A binder for this site has to deal with exposed hydrocarbon and charge side by side. The target is a DUF2489 domain-containing protein from Pseudomonadota, and the mostly helical surface in question sets a tryptophan, a phenylalanine and several alanines among acidic side chains, a histidine and an arginine. Covering the nonpolar groups is favorable, but any charge stripped of its water along the way needs a new partner.

Target sequence: MNEGEILERSRLVSLAQAMLDGKLSFFEGAVQVLAIKNRMGRIAGGDPDFDAFVAIQSETDHLPLQAQWSLWAPEALARLEPEFKRTEEWARAFAPQACRKLIARFSSL

The binder is a nanobody, and it starts as: QLQLVESGGGLVQAGGSMRLSCAASRNIAFLPMGWHRQAPGKQRELVAKIEILRIDYADSVKGRFTISRDNTKNTVYLQMNSLKVEDTAVYYCAATRVSSEEYYWGQGTQVTVSS

Folding the sequences together gives this model.
């Protein structure tokens, strides 16, 4: 395993832990987890340990990432608030377990 | 976007069995999924719903119908046993759009139960 793969595995673990700690939303975390998955060439498409994050991304592909909020009118963001909340409530039923699976899988060298 | 394609409908005698299938264009393991039906001249009604932790049925089908999901095939099924003439309807597969509480709908499949 090369140094680039070690770094990406560490990033996956950090993202998963941040979601478990409530420091990162499941929406924001899913996008970043999948970006790392796509950079890692040794993870097959359709990997079951990433299915939860694919589902979250798919249901939120119309929502702006936090980095994009400055491009939106405040009242438009306020109208999206219920959608952000419903998505987080839905993800809470399964995403914590998915995060724990990522940590277990990628914490070892 | 999610596309749903139903199959398995047709003509069946009362007391018989039939299985409907709903193939999804992407992973549905975490989505609330359901079957609805609409008889002629009636409003569309929920028949069965499957969520991550819960399955619910309309009272009229409890004990006769079973909803299930095969996540390896991205497919939801409705097994219908002990069919009655009053089960005659167009059956629609539905998925909930989590953020908006709207539905994705399939095209519908006709089920006709003859006496």
């Amino acid at each position: 395993m090369n140094e680039g793969e070690i770094l990406e595995r560490s990033r996956l673990v950090s993202l998963a832990q941040a979601m478990l700690d409530g420091k990162l939303s499941f929406f924001e975390g899913a996008v970043q987890v999948l970006a790392i998955k796509n950079r890692m060439g040794r993870i097959a498409g359709g990997d079951p340990d990433f299915d939860a994050f694919v589902a979250i991304q798919s249901e939120t592909d119309h929502l702006p990432l936090q980095a994009q909020w400055s491009l939106w009118a405040p009242e438009a963001l306020a109208r999206l608030e219920p959608e952000f909340k419903r998505t987080e409530e839905w993800a809470r039923a399964f995403a914590p377990q998915a995060c724990r699976k990522l940590i277990a899988r990628f914490s070892s060298l | 976007q999610l596309q749903l394609v139903e199959s398995g409908g047709g003509l069946v005698q009362a007391g018989g069995s039939m299985r409907l299938s709903c193939a999804a264009s992407r992973n549905i393991a975490f989505l609330p999924m359901g079957w609805h039906r609409q008889a002629p001249g009636k409003q569309r009604e929920l028949v069965a719903k499957i969520e991550i932790l819960r399955i619910d049925y309309a009272d009229s089908v409890k004990g006769r119908f079973t909803i299930s999901r095969d996540n390896t095939k991205n497919t939801v099924y409705l097994q219908m046993n002990s069919l009655k003439v009053e089960d005659t309807a167009v059956y629609y597969c539905a998925a909930t759009r989590v953020s908006s509480e709207e539905y994705y709908w399939g095209q519908g499949t006709q089920v006709t139960v003859s006496s």

Every structure here is predicted, and every outcome comes from comparing computed interfaces, with nothing measured. Residues are numbered sequentially along each chain, not by an antibody scheme, and belong to the binder unless marked as the target's. Each trial makes its swaps on the baseline, the best design up to that point.

## Trial 1: Ser99Ala, Ser100Thr

In CDR3, Ser99 hydrogen-bonds to the target's His62 and Glu83, while Ser100 only grazes target Arg86. Put simply, swapping them for alanine and threonine is predicted to make the binder stick more tightly, and the pair joins the baseline.

Ala99 gives up those hydrogen bonds but still rests against target Glu83 and keeps a backbone bond to target Arg86. Thr100 makes only light contact, and Glu101 gains a salt bridge to target Arg86. That bridge may outweigh the lost bonds, though neither swap can be credited alone.

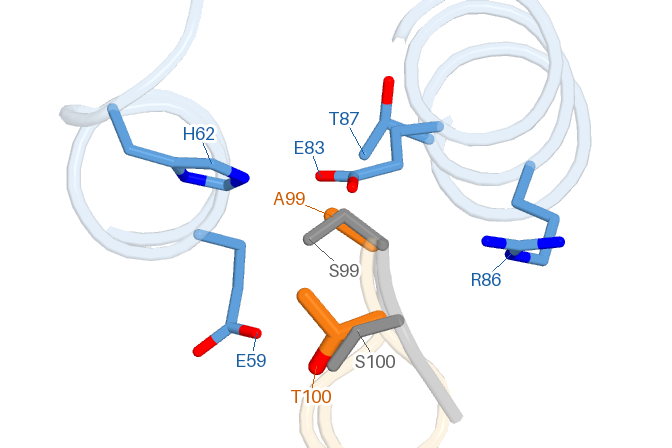
Ser99Ala and Ser100Thr near target His62, Glu83 and Arg86, with old side chains gray, new ones orange and target residues blue. Dashes in these pictures mark polar contacts in a single prediction; a bond that most other predictions lack is treated as absent in the text.

## Trial 2: Val98Met

Val98 in CDR3 lies against the target's Glu59, Thr87 and Trp90, with a backbone hydrogen bond to that glutamate. With methionine here, predicted affinity goes down, so valine stays.

Met98 holds the backbone bond and the tryptophan contact but loses the other packing. A compact, branched side chain probably fits this spot better than a long, flexible one.

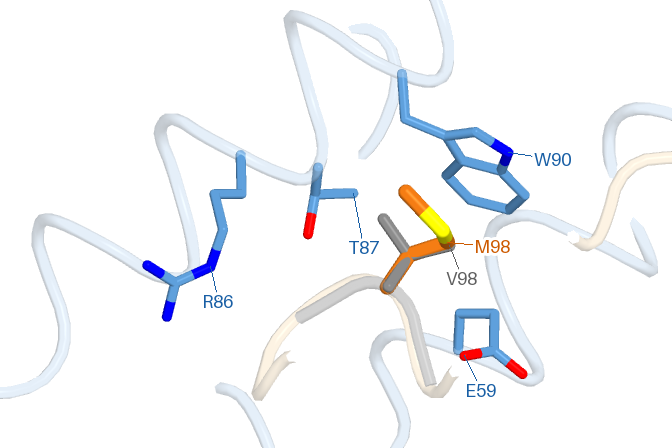
Val98Met among target Glu59, Thr87 and Trp90.

## Trial 3: Phe30Trp, Ile52Leu

Phe30 in CDR1 sits against the target's Asp51, Ala52, Ala55 and Phe94, and its backbone bonds to target Trp90. Ile52 in CDR2 also meets target Phe94. They become tryptophan and leucine, and the computed outcome for binding is essentially no change. The baseline stands.

Both new residues keep the old contacts, and Trp30 adds packing against target Trp90. The patch appears to tolerate similar hydrophobic groups.

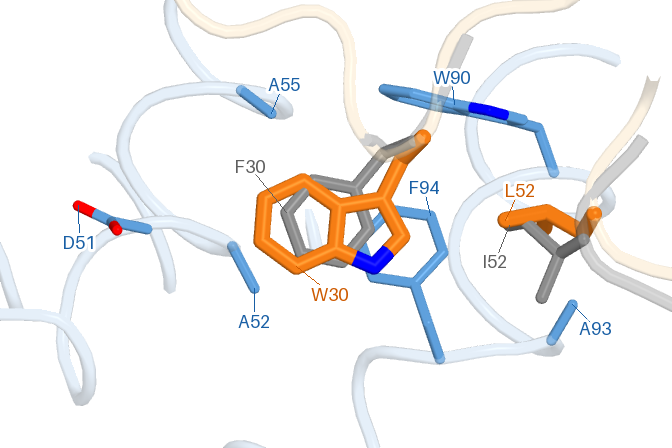
Phe30Trp and Ile52Leu beside target Ala55, Trp90 and Phe94.

## Trial 4: Arg26Ala, Leu53Phe, Glu101Tyr

Arg26 in CDR1 forms a salt bridge with target Glu59, as Glu101 in CDR3 does with target Arg86. Leu53 in CDR2 brushes target Ala93. Together, the swaps seem to hurt predicted binding, and they are dropped.

Both bridges disappear. Phe53 settles against target Ala93, Tyr101 lies along target Arg86, and Arg97 gains a hydrogen bond to target His62, but these probably cannot repay the lost charge pairing.

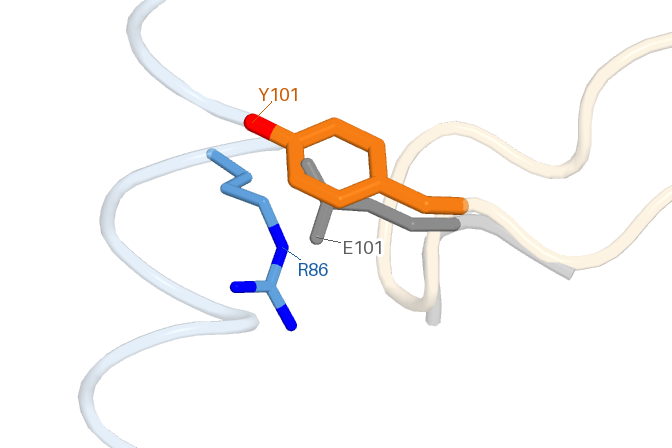
Glu101Tyr next to target Arg86.

## Trial 5: Phe30Val, Ala99Ile, Thr100Gln

Consider shrinking Phe30, which covers the patch around target Phe94, while enlarging Ala99, next to target Glu83, and the lightly engaged Thr100. This hurts modelled binding badly, and the baseline is kept.

The variant cannot be placed reliably on the target, so its contacts are unknown. Losing the aromatic ring is a plausible cause, but the CDR3 swaps may contribute.

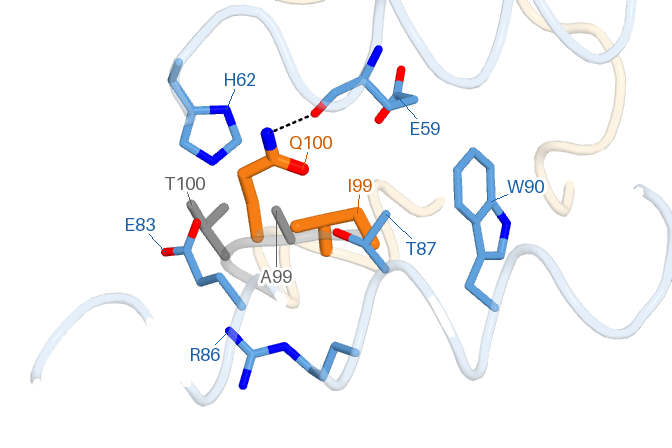
Ala99Ile and Thr100Gln with target His62, Glu83 and Arg86.

## Trial 6: Leu31His, Ile52Tyr, Val98Phe

Leu31 in CDR1 touches target Glu59, Ile52 touches target Phe94, and Val98 fits among the target's Glu59, Thr87 and Trp90. According to the structural model, putting rings at all three positions greatly decreases binding. None is kept.

No trustworthy binding geometry emerges. The rings may be too bulky together for spaces that aliphatic side chains fill in the baseline.

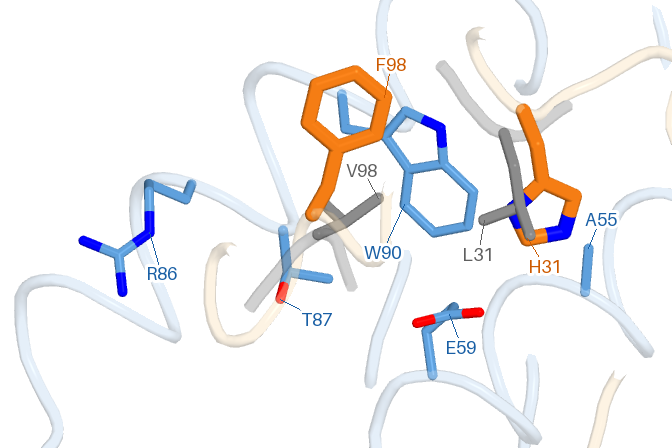
Val98Phe and Leu31His with target Glu59, Thr87 and Trp90.

## Trial 7: Arg26His, Ala99Lys, Thr100Tyr

Arg26 pairs with target Glu59, Ala99 contacts the target's Glu83 and Arg86, and Thr100 skims the surface nearby. In short, the binder is predicted to stick far less tightly with these swaps, so they are discarded.

His26 has no stable partner. Lys99 turns toward the target's Glu59, Asp61 and His62, forming a salt bridge with the aspartate, and Tyr100 leans on that histidine. Leu31 also leaves target Glu59. The new bridge apparently does not make up for the contacts lost.

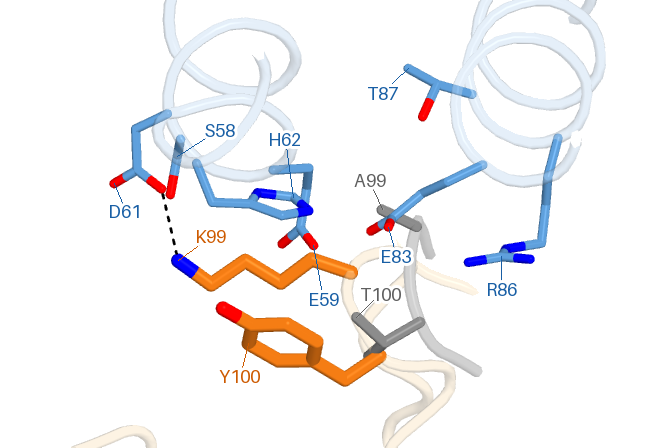
Ala99Lys and Thr100Tyr near target Glu59, Asp61, His62 and Glu83.

## Trial 8: Leu53Val, Ala99Arg, Thr100Glu

Leu53 and Thr100 are at the fringe of the interface, while Ala99 rests on target Glu83 and bonds through its backbone to target Arg86. Predicted affinity for this combination is down, and the baseline holds.

Arg99 keeps the backbone bond but reaches to the target's Asp61 and His62, and Val53 and Glu100 make no lasting contact. Arg26 shifts from target Glu59 to target Ser58 and Asp61, while Phe30 and Val98 each lose some packing. Accommodating the long arginine may loosen the fit elsewhere.

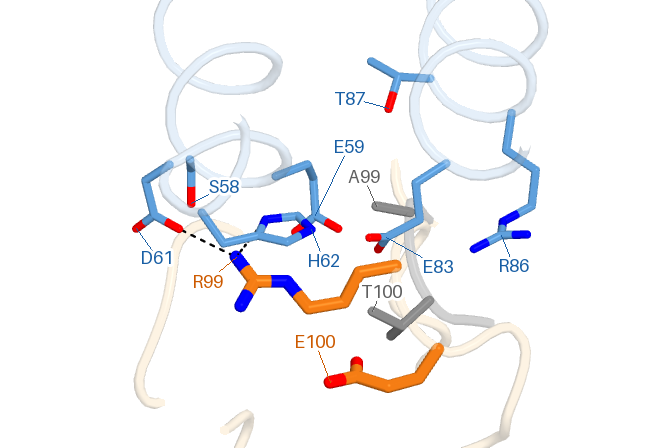
Ala99Arg and Thr100Glu near target Asp61, His62 and Arg86.

## Trial 9: Ala99Tyr, Glu101Asp

Ala99, against target Glu83, gains a large ring, and Glu101, the partner of target Arg86, is shortened by a carbon. The computed outcome for binding is a steep decline, and neither swap is carried forward.

Tyr99 contacts the target's His62 and Glu83. Asp101 keeps the salt bridge but no longer lies along the arginine. Arg97 replaces Arg26 at target Glu59, and Val98 leaves target Thr87. Crowding by tyrosine and the shorter reach of aspartate could both matter.

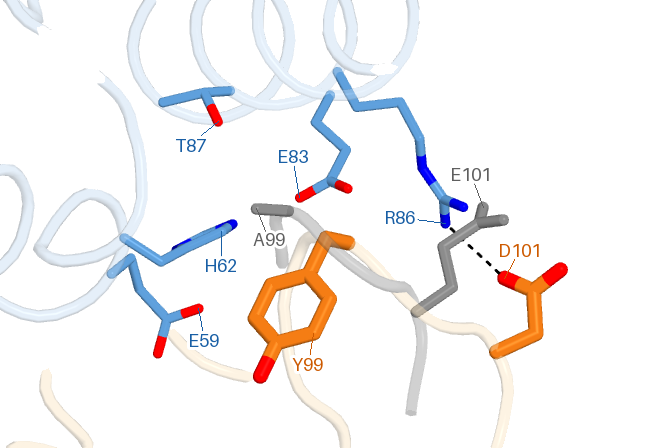
Ala99Tyr and Glu101Asp with target His62, Glu83 and Arg86.

## Trial 10: Thr96Arg, Ala99Gln

Thr96 in CDR3 just reaches target Glu59, and Ala99 sits by the target's Glu83 and Arg86. Lengthening both seems to hurt predicted binding severely, so the baseline remains.

Arg96 finds no steady partner despite the nearby acids. Gln99 hydrogen-bonds to target Thr87 and the backbone of target Glu59, while Val98 loses its packing on the former and its backbone bond to the latter. Glutamine may be gaining contacts at its neighbor's expense.

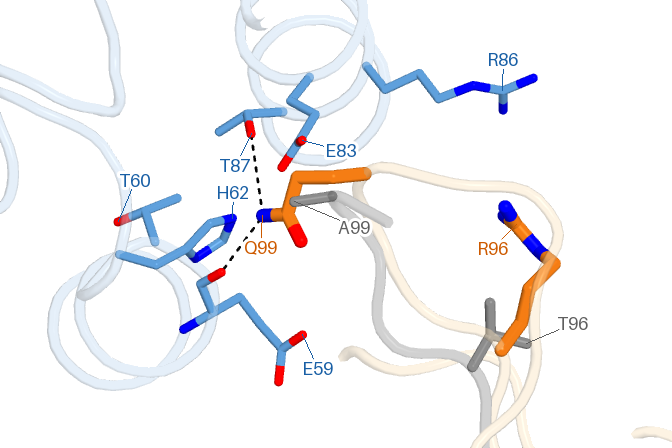
Ala99Gln and Thr96Arg around target Glu59, Glu83 and Thr87.

## Trial 11: Arg26Lys, Thr96His, Val98Gln

Take the residues around target Glu59: Arg26 pairs with it, Thr96 grazes it and Val98 lies against it. Swapping all three hurts modelled binding, and the variant is set aside.

Lys26 bridges to target Asp61, Arg97 takes over target Glu59, and His96 is unengaged. Like methionine earlier, Gln98 loses packing on the target's Glu59 and Thr87, which may explain part of the decline. Ala99 also comes off target Glu83.

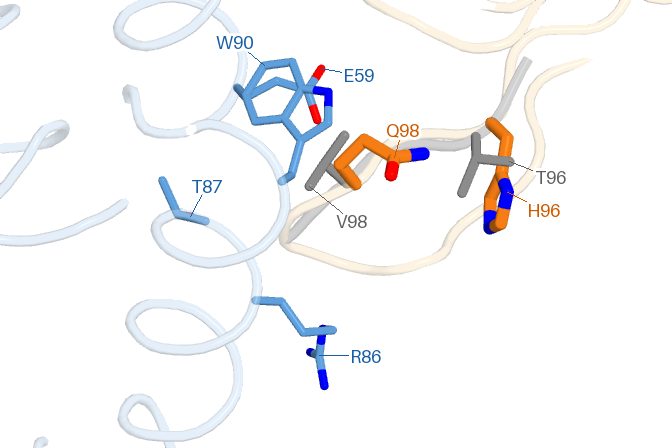
Val98Gln and Thr96His with target Glu59, Thr87 and Trp90.

## Trial 12: Ile52Val

This swap trims a carbon from Ile52, which touches target Phe94. According to the structural model, it leaves binding about the same, and isoleucine is retained.

Val52 still meets target Phe94 and also contacts target Ala93. As with leucine, the exact aliphatic shape seems to matter little.

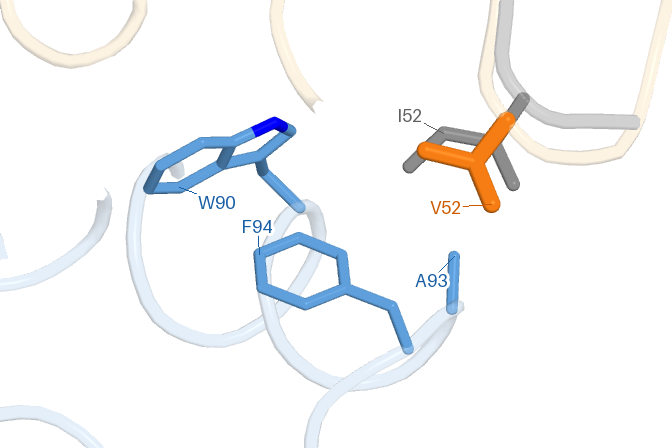
Ile52Val beside target Trp90, Ala93 and Phe94.

## Trial 13: Phe30Lys, Leu53Tyr, Val98Lys

Phe30 and Val98 cover the surface around the target's Phe94 and Trp90, and Leu53 is at its edge by target Ala93. Put simply, these swaps are predicted to make the binder stick much less tightly. They are not adopted.

The model finds no dependable placement for the variant. A likely reason is the cost of putting charged lysines against largely nonpolar surface.

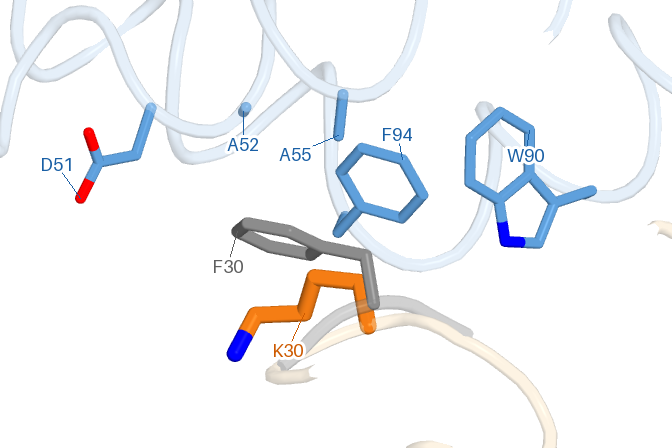
Phe30Lys, laid onto the baseline's pose, near target Ala55, Trp90 and Phe94.

## Trial 14: Leu53Asn, Ala99Val, Tyr104Asn

Ala99 rests on target Glu83, while Leu53 and the CDR3 residue Tyr104 only brush the target's Ala93 and Glu59, respectively. Predicted affinity goes up, and all three swaps enter the baseline.

Val99 keeps alanine's contacts and adds target Thr87, whereas neither asparagine engages the target. Arg26 moves from target Glu59 to target Asp61 and the backbone of target Ser58, and Asn27 meets target Ala55. Phe30 leaves target Asp51, and Val98 loses its backbone bond to target Glu59. A snugger fit by valine is a reasonable explanation, although this trial does not isolate it.

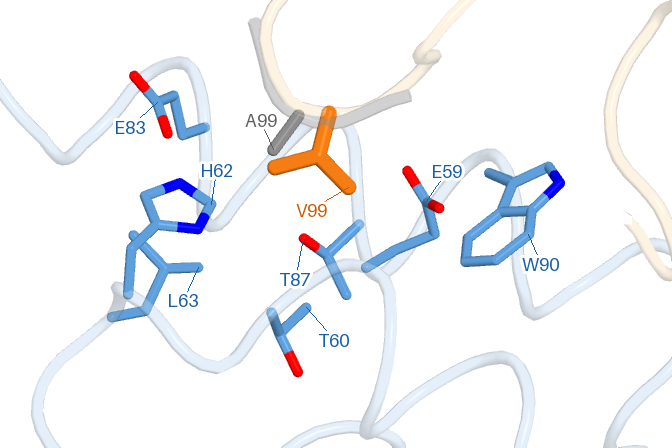
Ala99Val among target Thr60, Glu83, Thr87 and Trp90.

## Trial 15: Thr100Lys

Thr100, in glancing contact with the target's His62, Glu83 and Arg86, is changed to lysine. The computed outcome for binding is an improvement, and Lys100 becomes part of the baseline.

The lysine lies against target His62. Val99 now also reaches the target's Thr60 and Trp90, while Asn27 leaves target Ala55. No new salt bridge appears, so the gain probably reflects better seating of CDR3, perhaps helped by positive charge near an acidic surface.

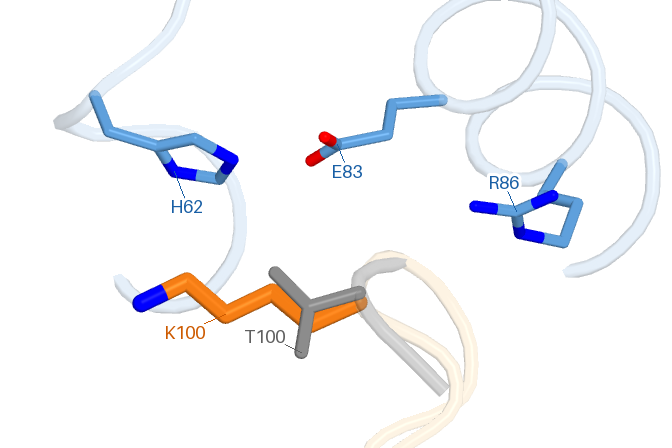
Thr100Lys with target His62, Glu83 and Arg86.

## Trial 16: Arg26His

Arg26 now pairs with target Asp61 and hydrogen-bonds to the backbone of target Ser58. Histidine in its place seems to hurt predicted binding, so arginine stays.

His26 makes neither interaction, and added packing by Asn27, Phe30 and Arg97 does not compensate. Being shorter and mostly neutral, histidine probably lacks both the reach and the charge for this position.

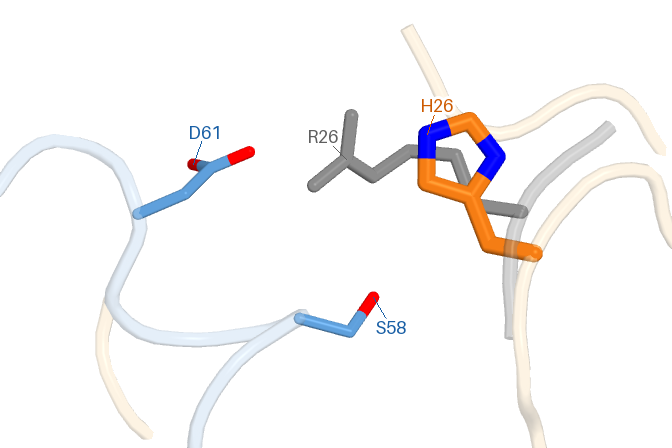
Arg26His near target Ser58 and Asp61.

## Trial 17: Ile52Phe, Asn53Asp, Arg97Trp

Consider Ile52 on target Phe94, Asn53 just within reach of target Ala93, and Arg97 in CDR3, which in this baseline forms a salt bridge with target Glu59. Swapping them hurts modelled binding greatly, and the baseline is unchanged.

Phe52 contacts the target's Ala93 and Phe94, Asp53 has no stable contact, and Trp97 touches target Glu59 without balancing its charge. Arg26 loses its partners, and Phe30 its packing on target Trp90. Removing a positive charge and adding a negative one may suit this acidic site poorly.

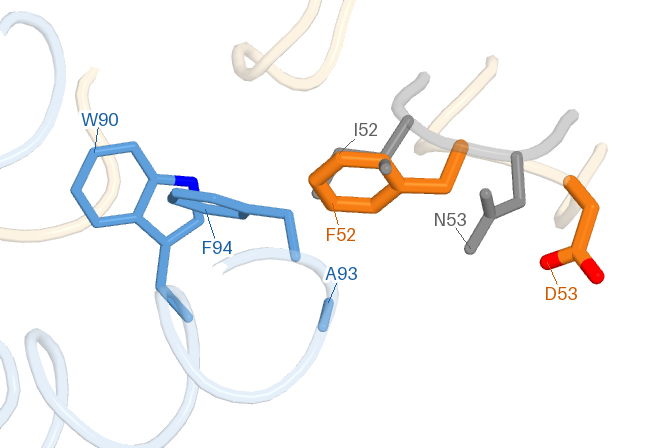
Ile52Phe and Asn53Asp beside target Trp90, Ala93 and Phe94.

## Trial 18: Phe30Ser, Ile52Val, Val99Ser

Phe30 covers the target's Ala52, Ala55, Trp90 and Phe94, with Ile52 sharing the last of these. Val99 nestles among the target's Thr60, Glu83, Thr87 and Trp90. According to the structural model, the swaps sharply decrease binding, and they are dropped.

The complex is too uncertain to show contacts. Since Ile52Val alone is neutral on an earlier baseline, the likelier cause is the nonpolar bulk lost with one or both serines.

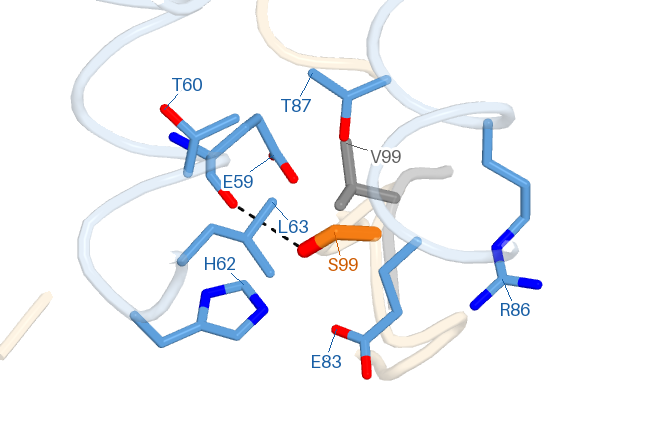
Val99Ser among target Thr60, Glu83 and Thr87.

## Trial 19: Phe30Val, Ile52Val, Val99Trp

Here the same positions stay hydrophobic: Phe30 and Ile52 shrink beside target Phe94, while Val99 grows between the target's Thr60 and Thr87. Put simply, the binder is expected to stick far less tightly, and the baseline stands.

Again no reliable arrangement is found. Hydrophobicity alone appears insufficient, with a gap at position 30 and crowding at 99 both possible.

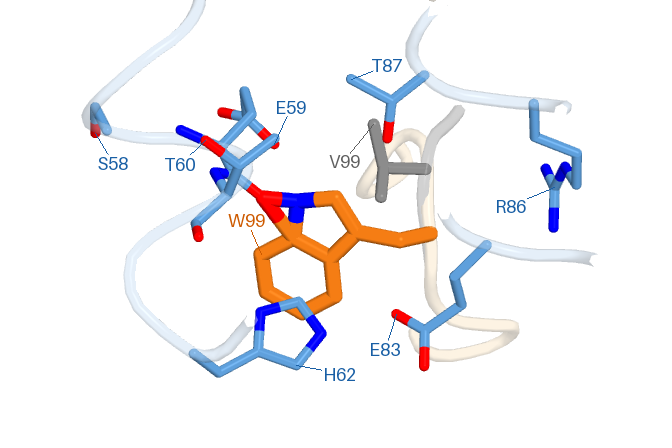
Val99Trp with target Thr60, Glu83, Arg86 and Thr87.

## The resulting design and what the target wants

The best design is the one from trial 15. It carries Leu53Asn, Ser99Val, Ser100Lys and Tyr104Asn relative to the start, and its confidently modelled interface is predicted to bind far better.

Final sequence: QLQLVESGGGLVQAGGSMRLSCAASRNIAFLPMGWHRQAPGKQRELVAKIEINRIDYADSVKGRFTISRDNTKNTVYLQMNSLKVEDTAVYYCAATRVVKEEYNWGQGTQVTVSS

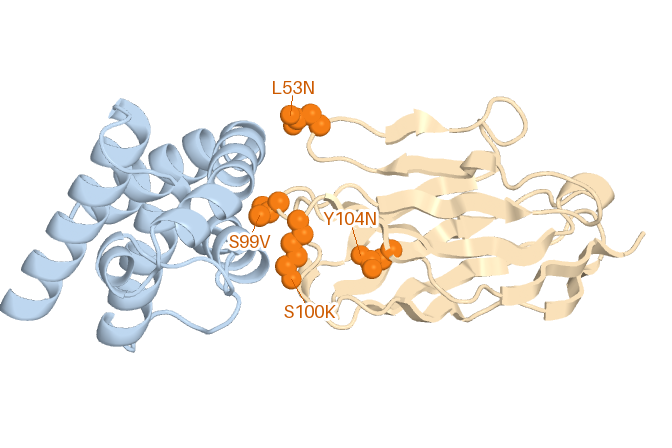
The final complex, with the target pale blue, the binder pale orange and side chains that differ from the start as orange spheres.

The predictions favor a hydrophobic center built around the target's Trp90 and Phe94. Binder position 30 suits an aromatic ring, either phenylalanine or tryptophan, supported by Leu31 and by isoleucine, leucine or valine at 52. In CDR3, they favor valine at 98 and a small nonpolar residue at 99, where the best design also has valine. The evidence at 30, 31 and 99 comes entirely from combined swaps.

Around that center, they favor long side chains of complementary charge: Arg26 for target Asp61, Arg97 for target Glu59 and Glu101 for target Arg86, along with Lys100 against target His62. Of these, Arg26 and Lys100 are supported by single swaps. Positions 53 and 104 appear to need no large hydrophobic group.

The predictions argue against losing the ring at 30, placing long or bulky side chains at 98 or 99, and giving up the surrounding salt bridges. An added contact is of doubtful value when it pulls a neighboring residue off the target.